Designing a minibinder against bacterial gluconokinase

Target, bacterial gluconokinase: MIVLVMGVSGAGKTTVGTRTARLLRCPFVDADDLHSAANREKMRSGHPLTDEDRSSWLASVHQAMLERSRGHADLVVACSALKKSYRDQLIAGLRDVLVVYLKLDPELARRRVANRPGHFFPDELVPTQFEILEEPGDAFVLDAGMTPERLSLAIGKEVEIRRLRALRHT

Starting binder: QLSKREIFRRHKRFYKKQYREQLRAKGYDEDDDDLDDESKKEVKKIKKKMRQAMADPMSNYFGN

Folding the sequences together gives this model.
């Protein structure tokens, strides 16, 4: 099963995703780690990615997910994936995918971003991420205000439920 | 190597430059307070679009 953990900045995607992968005894991938060296340098210089840069990067993330799915292996992926078009590209052709939406209250999101030690995130952009967000209609929705431990346990339980359902249809 | 705050300042400067270029291409002055209501709506749409592009995590180094 491929588990896609999505949500706004501050939702806890990496922490929850890492814990979930540990419970499932599978790899964890942060989509940001799959950027090319060229993309990383472009962003470090203060230049945003173009649509072409993004499309190539999303194709690489999708390919990693597709390879695991075809091998009937588990993978947990963290990606903001705020737009439906991004999610559709990521999950295209996957046999078995769980989209987890870490739903975060805007006030809590702003507080988390402002209080991160050792990290800079432009907190002025937090409200705008909620404007960009196209909430998924068919995701496993969780309250991101819960602890990472409770969130990862809930995801693990949902994966098991879905595995049992799949066995009944074979 | 630049800090994430310095990278954000450059990122913000890039989008502000693009915003000014889009206004100029459409014949608007960013400092004109005498625009009619339809022109004011169009300027607001352009500004919103640039702000959203700047905030999209899929386009920037600020990550999760």
């Amino acid at each position: 099963m491929i588990v896609l953990v999505m949500g706004v900045s501050g939702a806890g995607k990496t922490t929850v995703g890492t814990r979930t992968a540990r419970l499932l005894r599978c790899p964890f991938v942060d989509a940001d780690d799959l950027h090319s060296a060229a993309n990383r340098e472009k962003m470090r210089s203060g230049h945003p990615l173009t649509d072409e840069d993004r499309s190539s990067w999303l194709a690489s993330v999708h390919q990693a997910m597709l390879e695991r799915s075809r091998g009937h292996a588990d993978l947990v992926v963290a990606c903001s994936a705020l737009k439906k078009s991004y999610r559709d590209q990521l999950i295209a052709g996957l046999r078995d995918v769980l989209v987890v939406y870490l739903k975060l209250d805007p006030e809590l999101a702003r507080r988390r971003v402002a209080n991160r030690p050792g990290h800079f995130f432009p907190d002025e952009l937090v409200p705008t991420q909620f404007e960009i967000l196209e909430e998924p209609g068919d995701a496993f929705v969780l309250d991101a205000g819960m602890t990472p431990e409770r969130l990862s346990l809930a995801i693990g339980k949902e994966v098991e439920i879905r595995r049992l359902r799949a066995l009944r249809h074979t | 190597q630049l800090s994430k705050r310095e990278i954000f300042r450059r990122h913000k400067r890039f989008y502000k430059k693009q915003y000014r270029e889009q206004l100029r291409a459409k014949g608007y002055d960013e400092d004109d307070d005498d625009l009619d209501d339809e022109s004011k709506k169009e300027v607001k749409k352009i500004k919103k679009k640039m702000r959203q592009a700047m905030a999209d995590p899929m386009s920037n180094y600020f990550g999760n």

All structures and binding outcomes here are computed predictions, with no experiment behind them.

1. Change to the binder: methionine 58 to tyrosine, tyrosine 61 to glutamate and asparagine 64 to leucine. Predicted hold on the target: looser than the reference, meaning the best design so far, here the starting binder. The mutant has no reliable pose. In the reference, Met58 nestles among the target's Arg54, Trp57, Leu58, Cys79 and Tyr86, Tyr61 rests on target Met43, and Asn64 hydrogen-bonds to target Thr14, Asp30 and Arg116. A rigid ring, a new charge or a lost polar side chain could each be responsible.

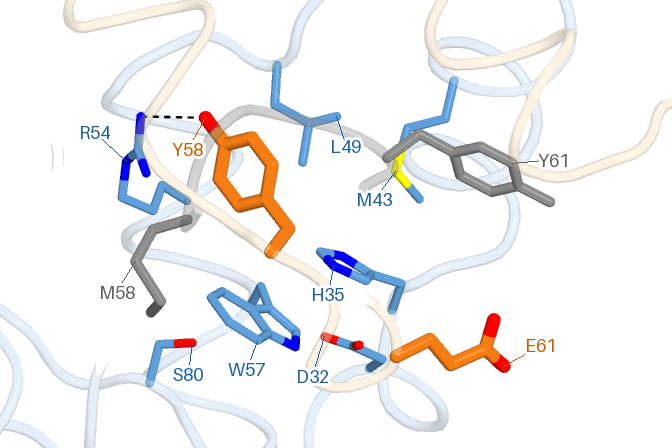
Methionine 58 to tyrosine and tyrosine 61 to glutamate near target Met43, Arg54 and Trp57, with old side chains gray, new ones orange and target residues blue. Throughout, dashed lines are the polar contacts of just the one model drawn; the description keeps to bonds found in a majority of the models.

2. Lysine 4 to arginine, arginine 10 to proline and arginine 51 to glutamate: predicted binding deteriorates versus the reference. No dependable pose emerges. Binder Lys4 lies against target Phe120, while Arg10 only grazes the target. Proline may disrupt the first helix, and glutamate at 51 could repel target Glu131, the salt-bridge partner of Arg51.

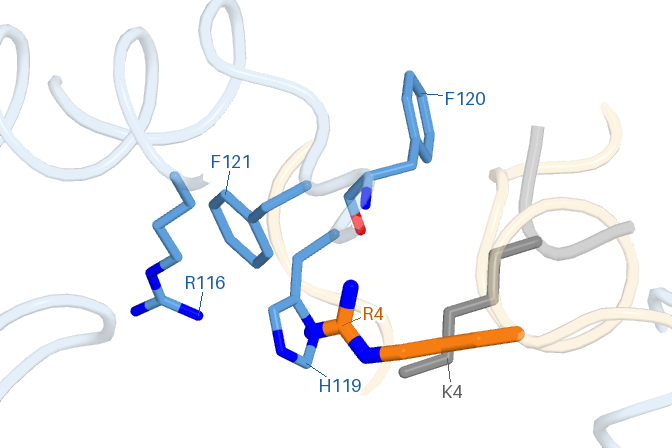
Lysine 4 to arginine, superimposed near target Arg116, His119 and Phe120.

3. Status of arginine 10 to leucine, proline 57 to glutamate and asparagine 60 to tyrosine: predicted affinity diminished. The mutant cannot be placed with confidence. Of the three original residues, only Pro57 makes substantial contact, with the target's Ser80, Leu82 and Gln129. A charge may suit that uncharged patch poorly, but the changes cannot be separated here.

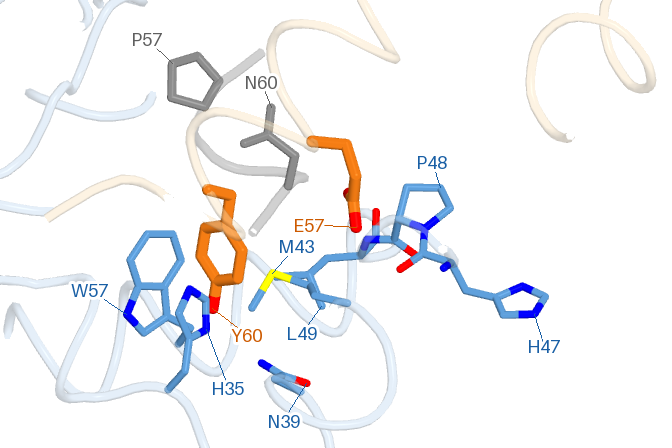
Proline 57 to glutamate and asparagine 60 to tyrosine, superimposed near target His35, Met43 and Trp57.

4. Change: asparagine 60 to tyrosine alone. Modelled hold on the target: looser. Again the pose is uncertain, so this change could suffice to explain the previous mutant. Binder Asn60 merely brushes target Met43, and that contact does not explain the loss. There may be too little room for a ring.

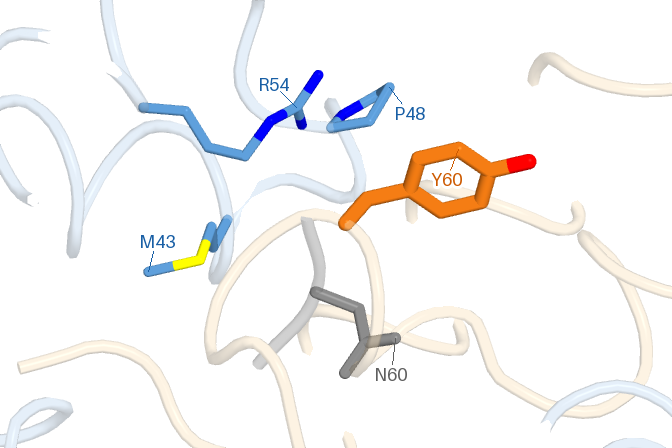
Asparagine 60 to tyrosine, superimposed near target Met43, Pro48 and Arg54.

5. Leucine 2 to isoleucine, arginine 5 to lysine and phenylalanine 62 to leucine: computed binding falls below the reference. These changes look conservative, yet no credible pose results. Binder Leu2 scarcely reaches the target, Arg5 leans on target Phe120, and Phe62 meets target Phe120, Phe121 and Pro122. Losing a ring against that aromatic loop is a plausible cause, though not an isolated one.

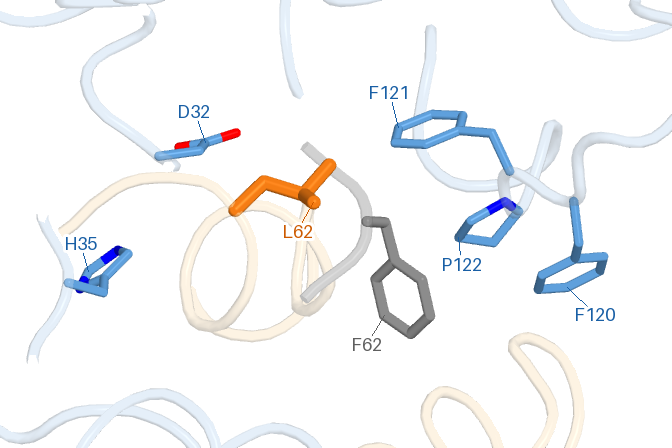
Phenylalanine 62 to leucine, superimposed near target Phe120, Phe121 and Pro122.

6. Status of histidine 11 to phenylalanine, methionine 58 to phenylalanine and serine 59 to asparagine: expected affinity reduced. The placement is unreliable. In the reference, His11 sits against target Gly46 and Pro48, and Ser59 hydrogen-bonds to target Leu49 and Arg54. As in mutant 1, a ring replaces the flexible Met58 and may fit its pocket badly, although other changes accompany it both times.

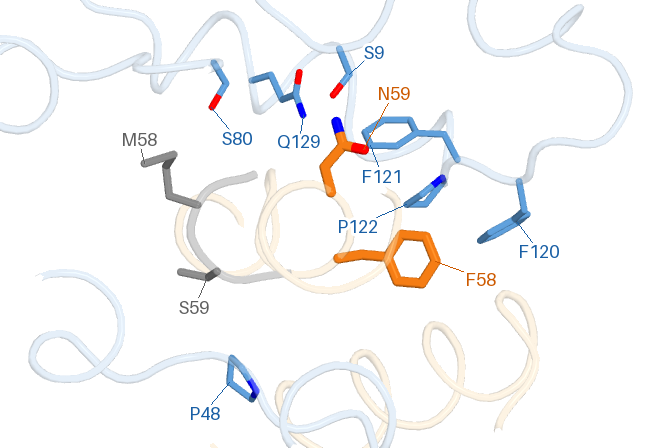
Methionine 58 to phenylalanine and serine 59 to asparagine, superimposed near target Ser80, Phe121 and Gln129.

7. Change: lysine 4 to leucine, phenylalanine 8 to valine and phenylalanine 62 to valine. Predicted grip on the target: looser. There is no trustworthy pose. All three original residues touch target Phe120, and binder Phe8 also spans target Pro122, Glu124 and Leu125. Two short valines probably cannot cover the surface that two rings did.

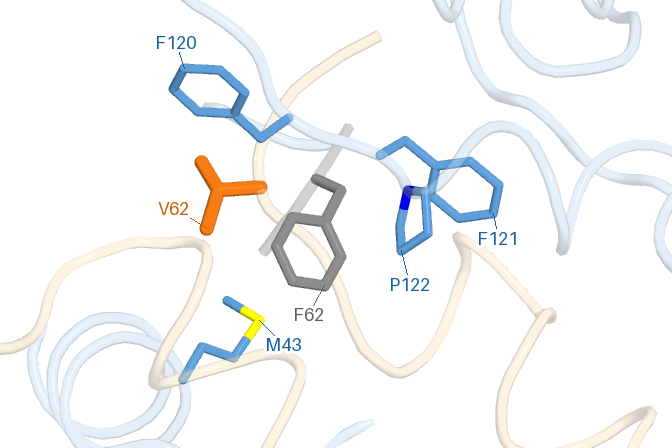
Phenylalanine 62 to valine near target Phe120, Phe121 and Pro122.

8. Arginine 51 to methionine: predicted binding holds steady versus the reference. Binder Arg51 makes a hydrogen bond to target Thr128 and a salt bridge to Glu131, whereas methionine only skims target Leu125 and Thr128. Binder Met58 also loses target Arg54, and Ser59 its backbone bond to target Leu49. The salt bridge seems dispensable, perhaps because water competes for such charges. The reference stays.

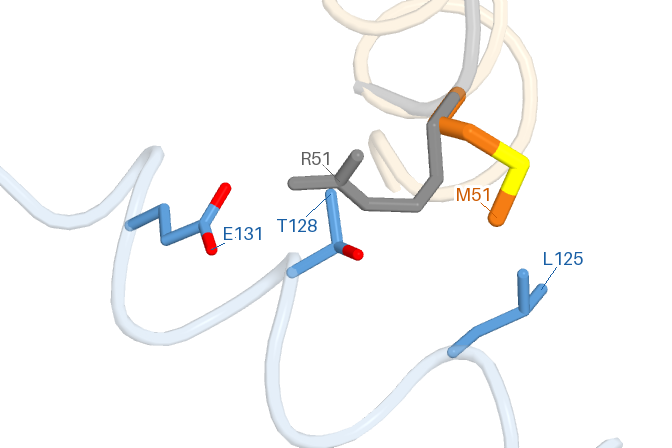
Arginine 51 to methionine beside target Leu125, Thr128 and Glu131.

9. Status of arginine 5 to glutamate, histidine 11 to phenylalanine and tyrosine 15 to phenylalanine: predicted affinity diminished. No settled pose is found. Position 5, beside target Phe120, reverses its charge, while positions 11 and 15, both against target Pro48, lose their polar groups. Phe11 also appears in mutant 6, which makes it a suspect without proving the case.

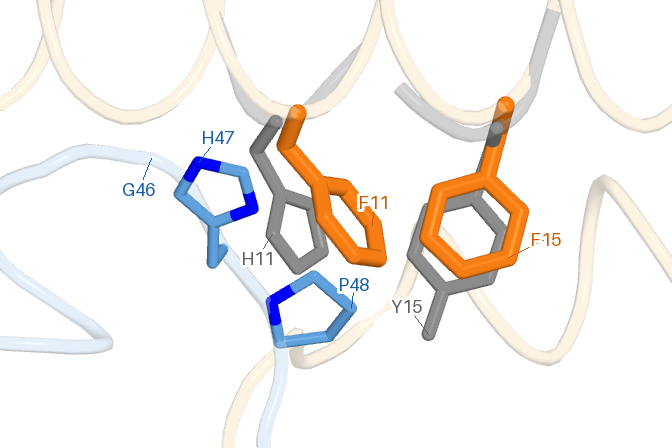
Histidine 11 and tyrosine 15 to phenylalanine, superimposed near target Gly46, His47 and Pro48.

10. Change: alanine 55 to glycine, aspartate 56 to tyrosine and tyrosine 61 to tryptophan. Computed hold on the target: looser. The model offers no firm placement. Binder Ala55 fits against target Leu125 and Thr128, and Asp56 hydrogen-bonds to target Tyr86. Glycine removes a methyl group and tends to loosen helices, while the larger rings at 56 and 61 may crowd the interface.

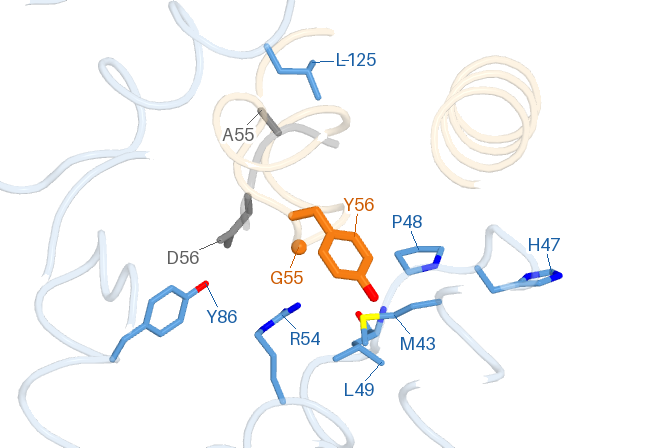
Alanine 55 to glycine and aspartate 56 to tyrosine, superimposed near target Arg54, Tyr86 and Leu125.

11. Phenylalanine 8 to tyrosine: predicted binding improves over the reference. The ring keeps its contacts with target Phe120, Pro122, Glu124 and Leu125, and the side chain gains a hydrogen bond to Glu124. Binder Ser59 loses its backbone bond to target Leu49, but the balance is favorable. Tyrosine probably suits this site because it covers a hydrophobic patch while offering a hydroxyl to the neighboring acid. This mutant becomes the reference.

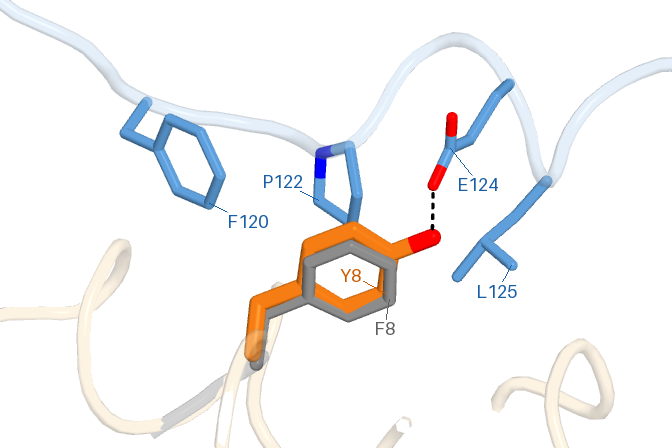
Phenylalanine 8 to tyrosine against target Phe120, Pro122, Glu124 and Leu125.

12. Status of arginine 5 to leucine, isoleucine 7 to asparagine and serine 59 to asparagine: modelled affinity diminished. Leu5 largely lets go of target Phe120, and binder Tyr61 loses a contact with target Arg44. Yet Asn7 and His11 gain hydrogen bonds to the target backbone at Met43, and Arg10 gains one at Arg44. Asn59 keeps the bond to target Arg54 and restores the one to Leu49. The contacts do not clearly explain the outcome, but extra hydrogen bonds evidently guarantee nothing.

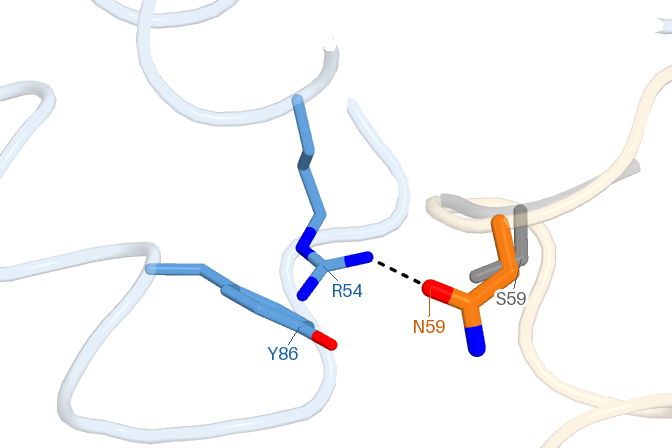
Serine 59 to asparagine near target Arg54 and Tyr86.

13. Change: phenylalanine 14 to tyrosine, proline 57 to serine and serine 59 to threonine. Predicted hold on the target: much tighter. The pose shifts. Tyr14 keeps the old contacts with target His47 and Pro48. Position 57 leaves target Ser80, Leu82 and Gln129, and Thr59 moves in, trading a bond to target Arg54 for packing on Leu82 and a hydrogen bond to Gln129. Binder Met58 leaves target Trp57, Leu58 and Cys79, while Leu2 gains target Arg44, and Arg10 and His11 bond to the target backbone. Removing proline may let this segment rearrange, with threonine supplying both a methyl and a hydroxyl, but no single change can take the credit. All three enter the reference.

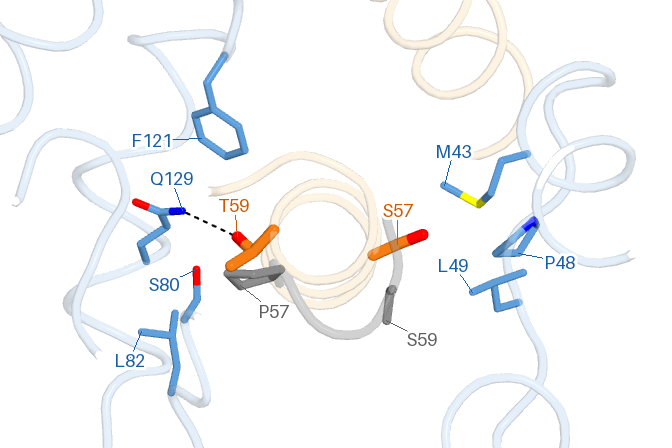
Serine 59 to threonine and proline 57 to serine, superimposed near target Leu49, Leu82 and Gln129.

14. Methionine 54 to phenylalanine: computed binding stays level with the reference. In the current pose Met54 hardly reaches target Leu125. The ring does pack against it, but binder Tyr8 loses its own contact with that leucine. One contact appears simply to replace another, and Met54 is kept.

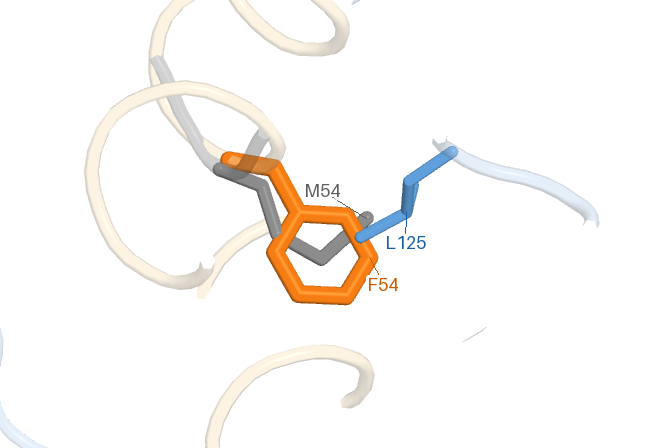
Methionine 54 to phenylalanine beside target Leu125.

15. Status of tyrosine 19 to arginine, asparagine 60 to serine and tyrosine 61 to phenylalanine: predicted affinity greatly diminished. The mutant has no convincing pose. Binder Tyr19 has no lasting target contact. Asn60, however, now rests on target Trp57 and bonds through its backbone to target His35, while Tyr61 lies against target His35, Arg40 and Met43. Trimming these two may undo a close fit, though an effect of Arg19 on the fold is also possible.

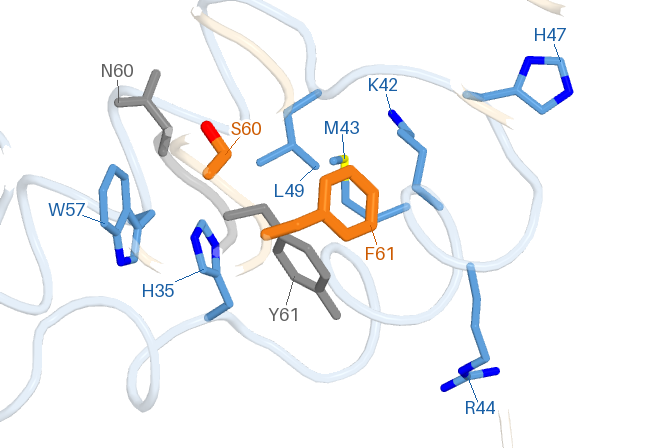
Tyrosine 61 to phenylalanine and asparagine 60 to serine, superimposed near target His35, Met43 and Trp57.

16. Change: glutamine 52 to valine. Expected hold on the target: neither tighter nor looser. Valine preserves the packing on target Thr128 and Ile132 but cannot hydrogen-bond to Glu131. Binder Lys48 picks up a salt bridge to that glutamate, which may compensate. The reference keeps Gln52.

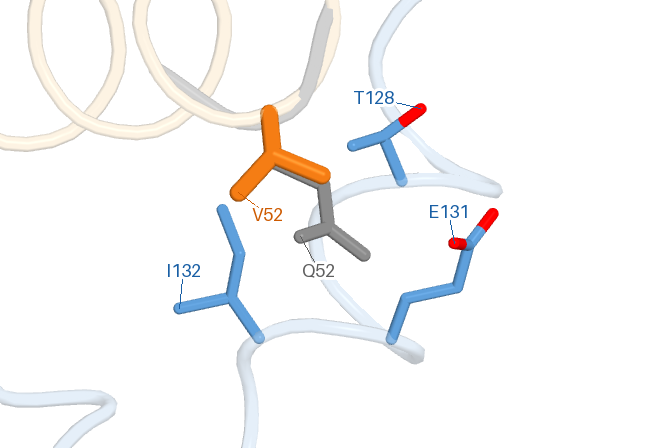
Glutamine 52 to valine beside target Thr128, Glu131 and Ile132.

17. Tyrosine 8 to glutamine, tyrosine 15 to tryptophan and alanine 55 to glutamine: predicted binding deteriorates sharply versus the reference. No pose can be trusted. Glutamine could still hydrogen-bond to target Glu124, but it lacks the ring that covers Phe120, Pro122 and Leu125. Extra bulk at 15, against target Pro48, and at 55, against target Leu125 and Thr128, may also contribute.

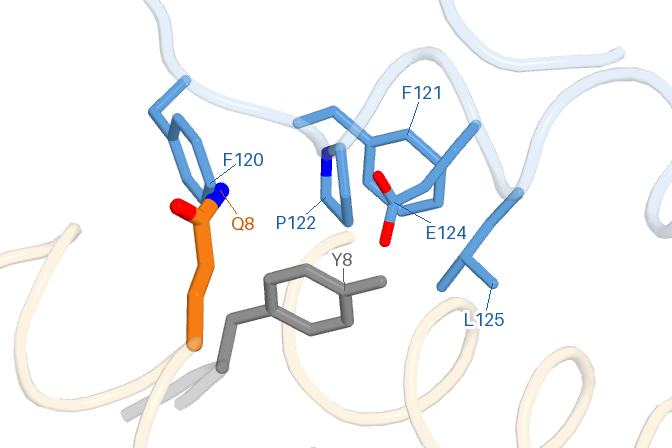
Tyrosine 8 to glutamine, superimposed near target Phe120, Pro122, Glu124 and Leu125.

The best design is mutant 13, which carries Tyr8, Tyr14, Ser57 and Thr59. Its modelled interface is confident, and it is predicted to bind far better than the starting binder.

Final binder: QLSKREIYRRHKRYYKKQYREQLRAKGYDEDDDDLDDESKKEVKKIKKKMRQAMADSMTNYFGN

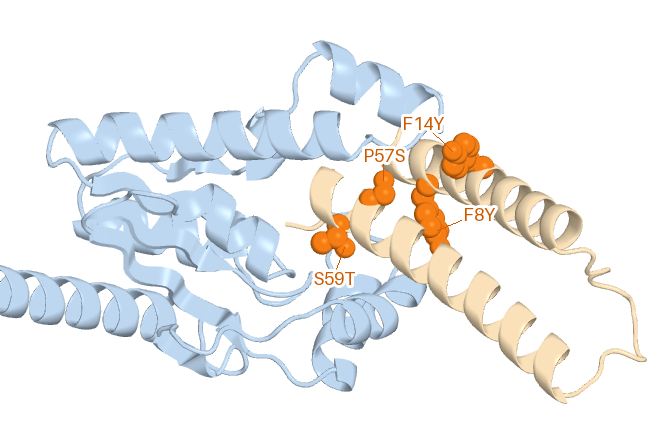
The final complex, with the target pale blue, the binder pale orange and side chains that differ from the start as orange spheres.

The predictions favor aromatic rings at binder positions 8 and 62, against the target stretch from Phe120 to Leu125. Tyrosine at 8, which also bonds to target Glu124, is the one improvement shown in isolation. Binder His11, Tyr14 and Tyr15 line the target loop around His47 and Pro48, with Arg10 and His11 bonding to the nearby backbone.

On the second helix, the favored design has a small Ala55 against target Leu125 and Thr128, Asp56 bonded to target Tyr86, and a flexible Met58 against target Phe121 and Leu125. Ser57 and Thr59, favored as a set with Tyr14, accompany a pose in which threonine meets target Leu82 and Gln129. Binder Asn60 and Tyr61 engage the surface around target His35, and the polar tail of Gly63 and Asn64 hydrogen-bonds to target residues including Asp30, Asp32 and Ser80. Positions 51, 52 and 54 each accept a hydrophobic replacement without predicted gain.

The predictions argue most directly against tyrosine at 60, tested alone in the starting pose. More tentatively, since these changes come in groups, they disfavor removing the rings at 8 or 62, placing a ring at 58, and putting proline into the first helix.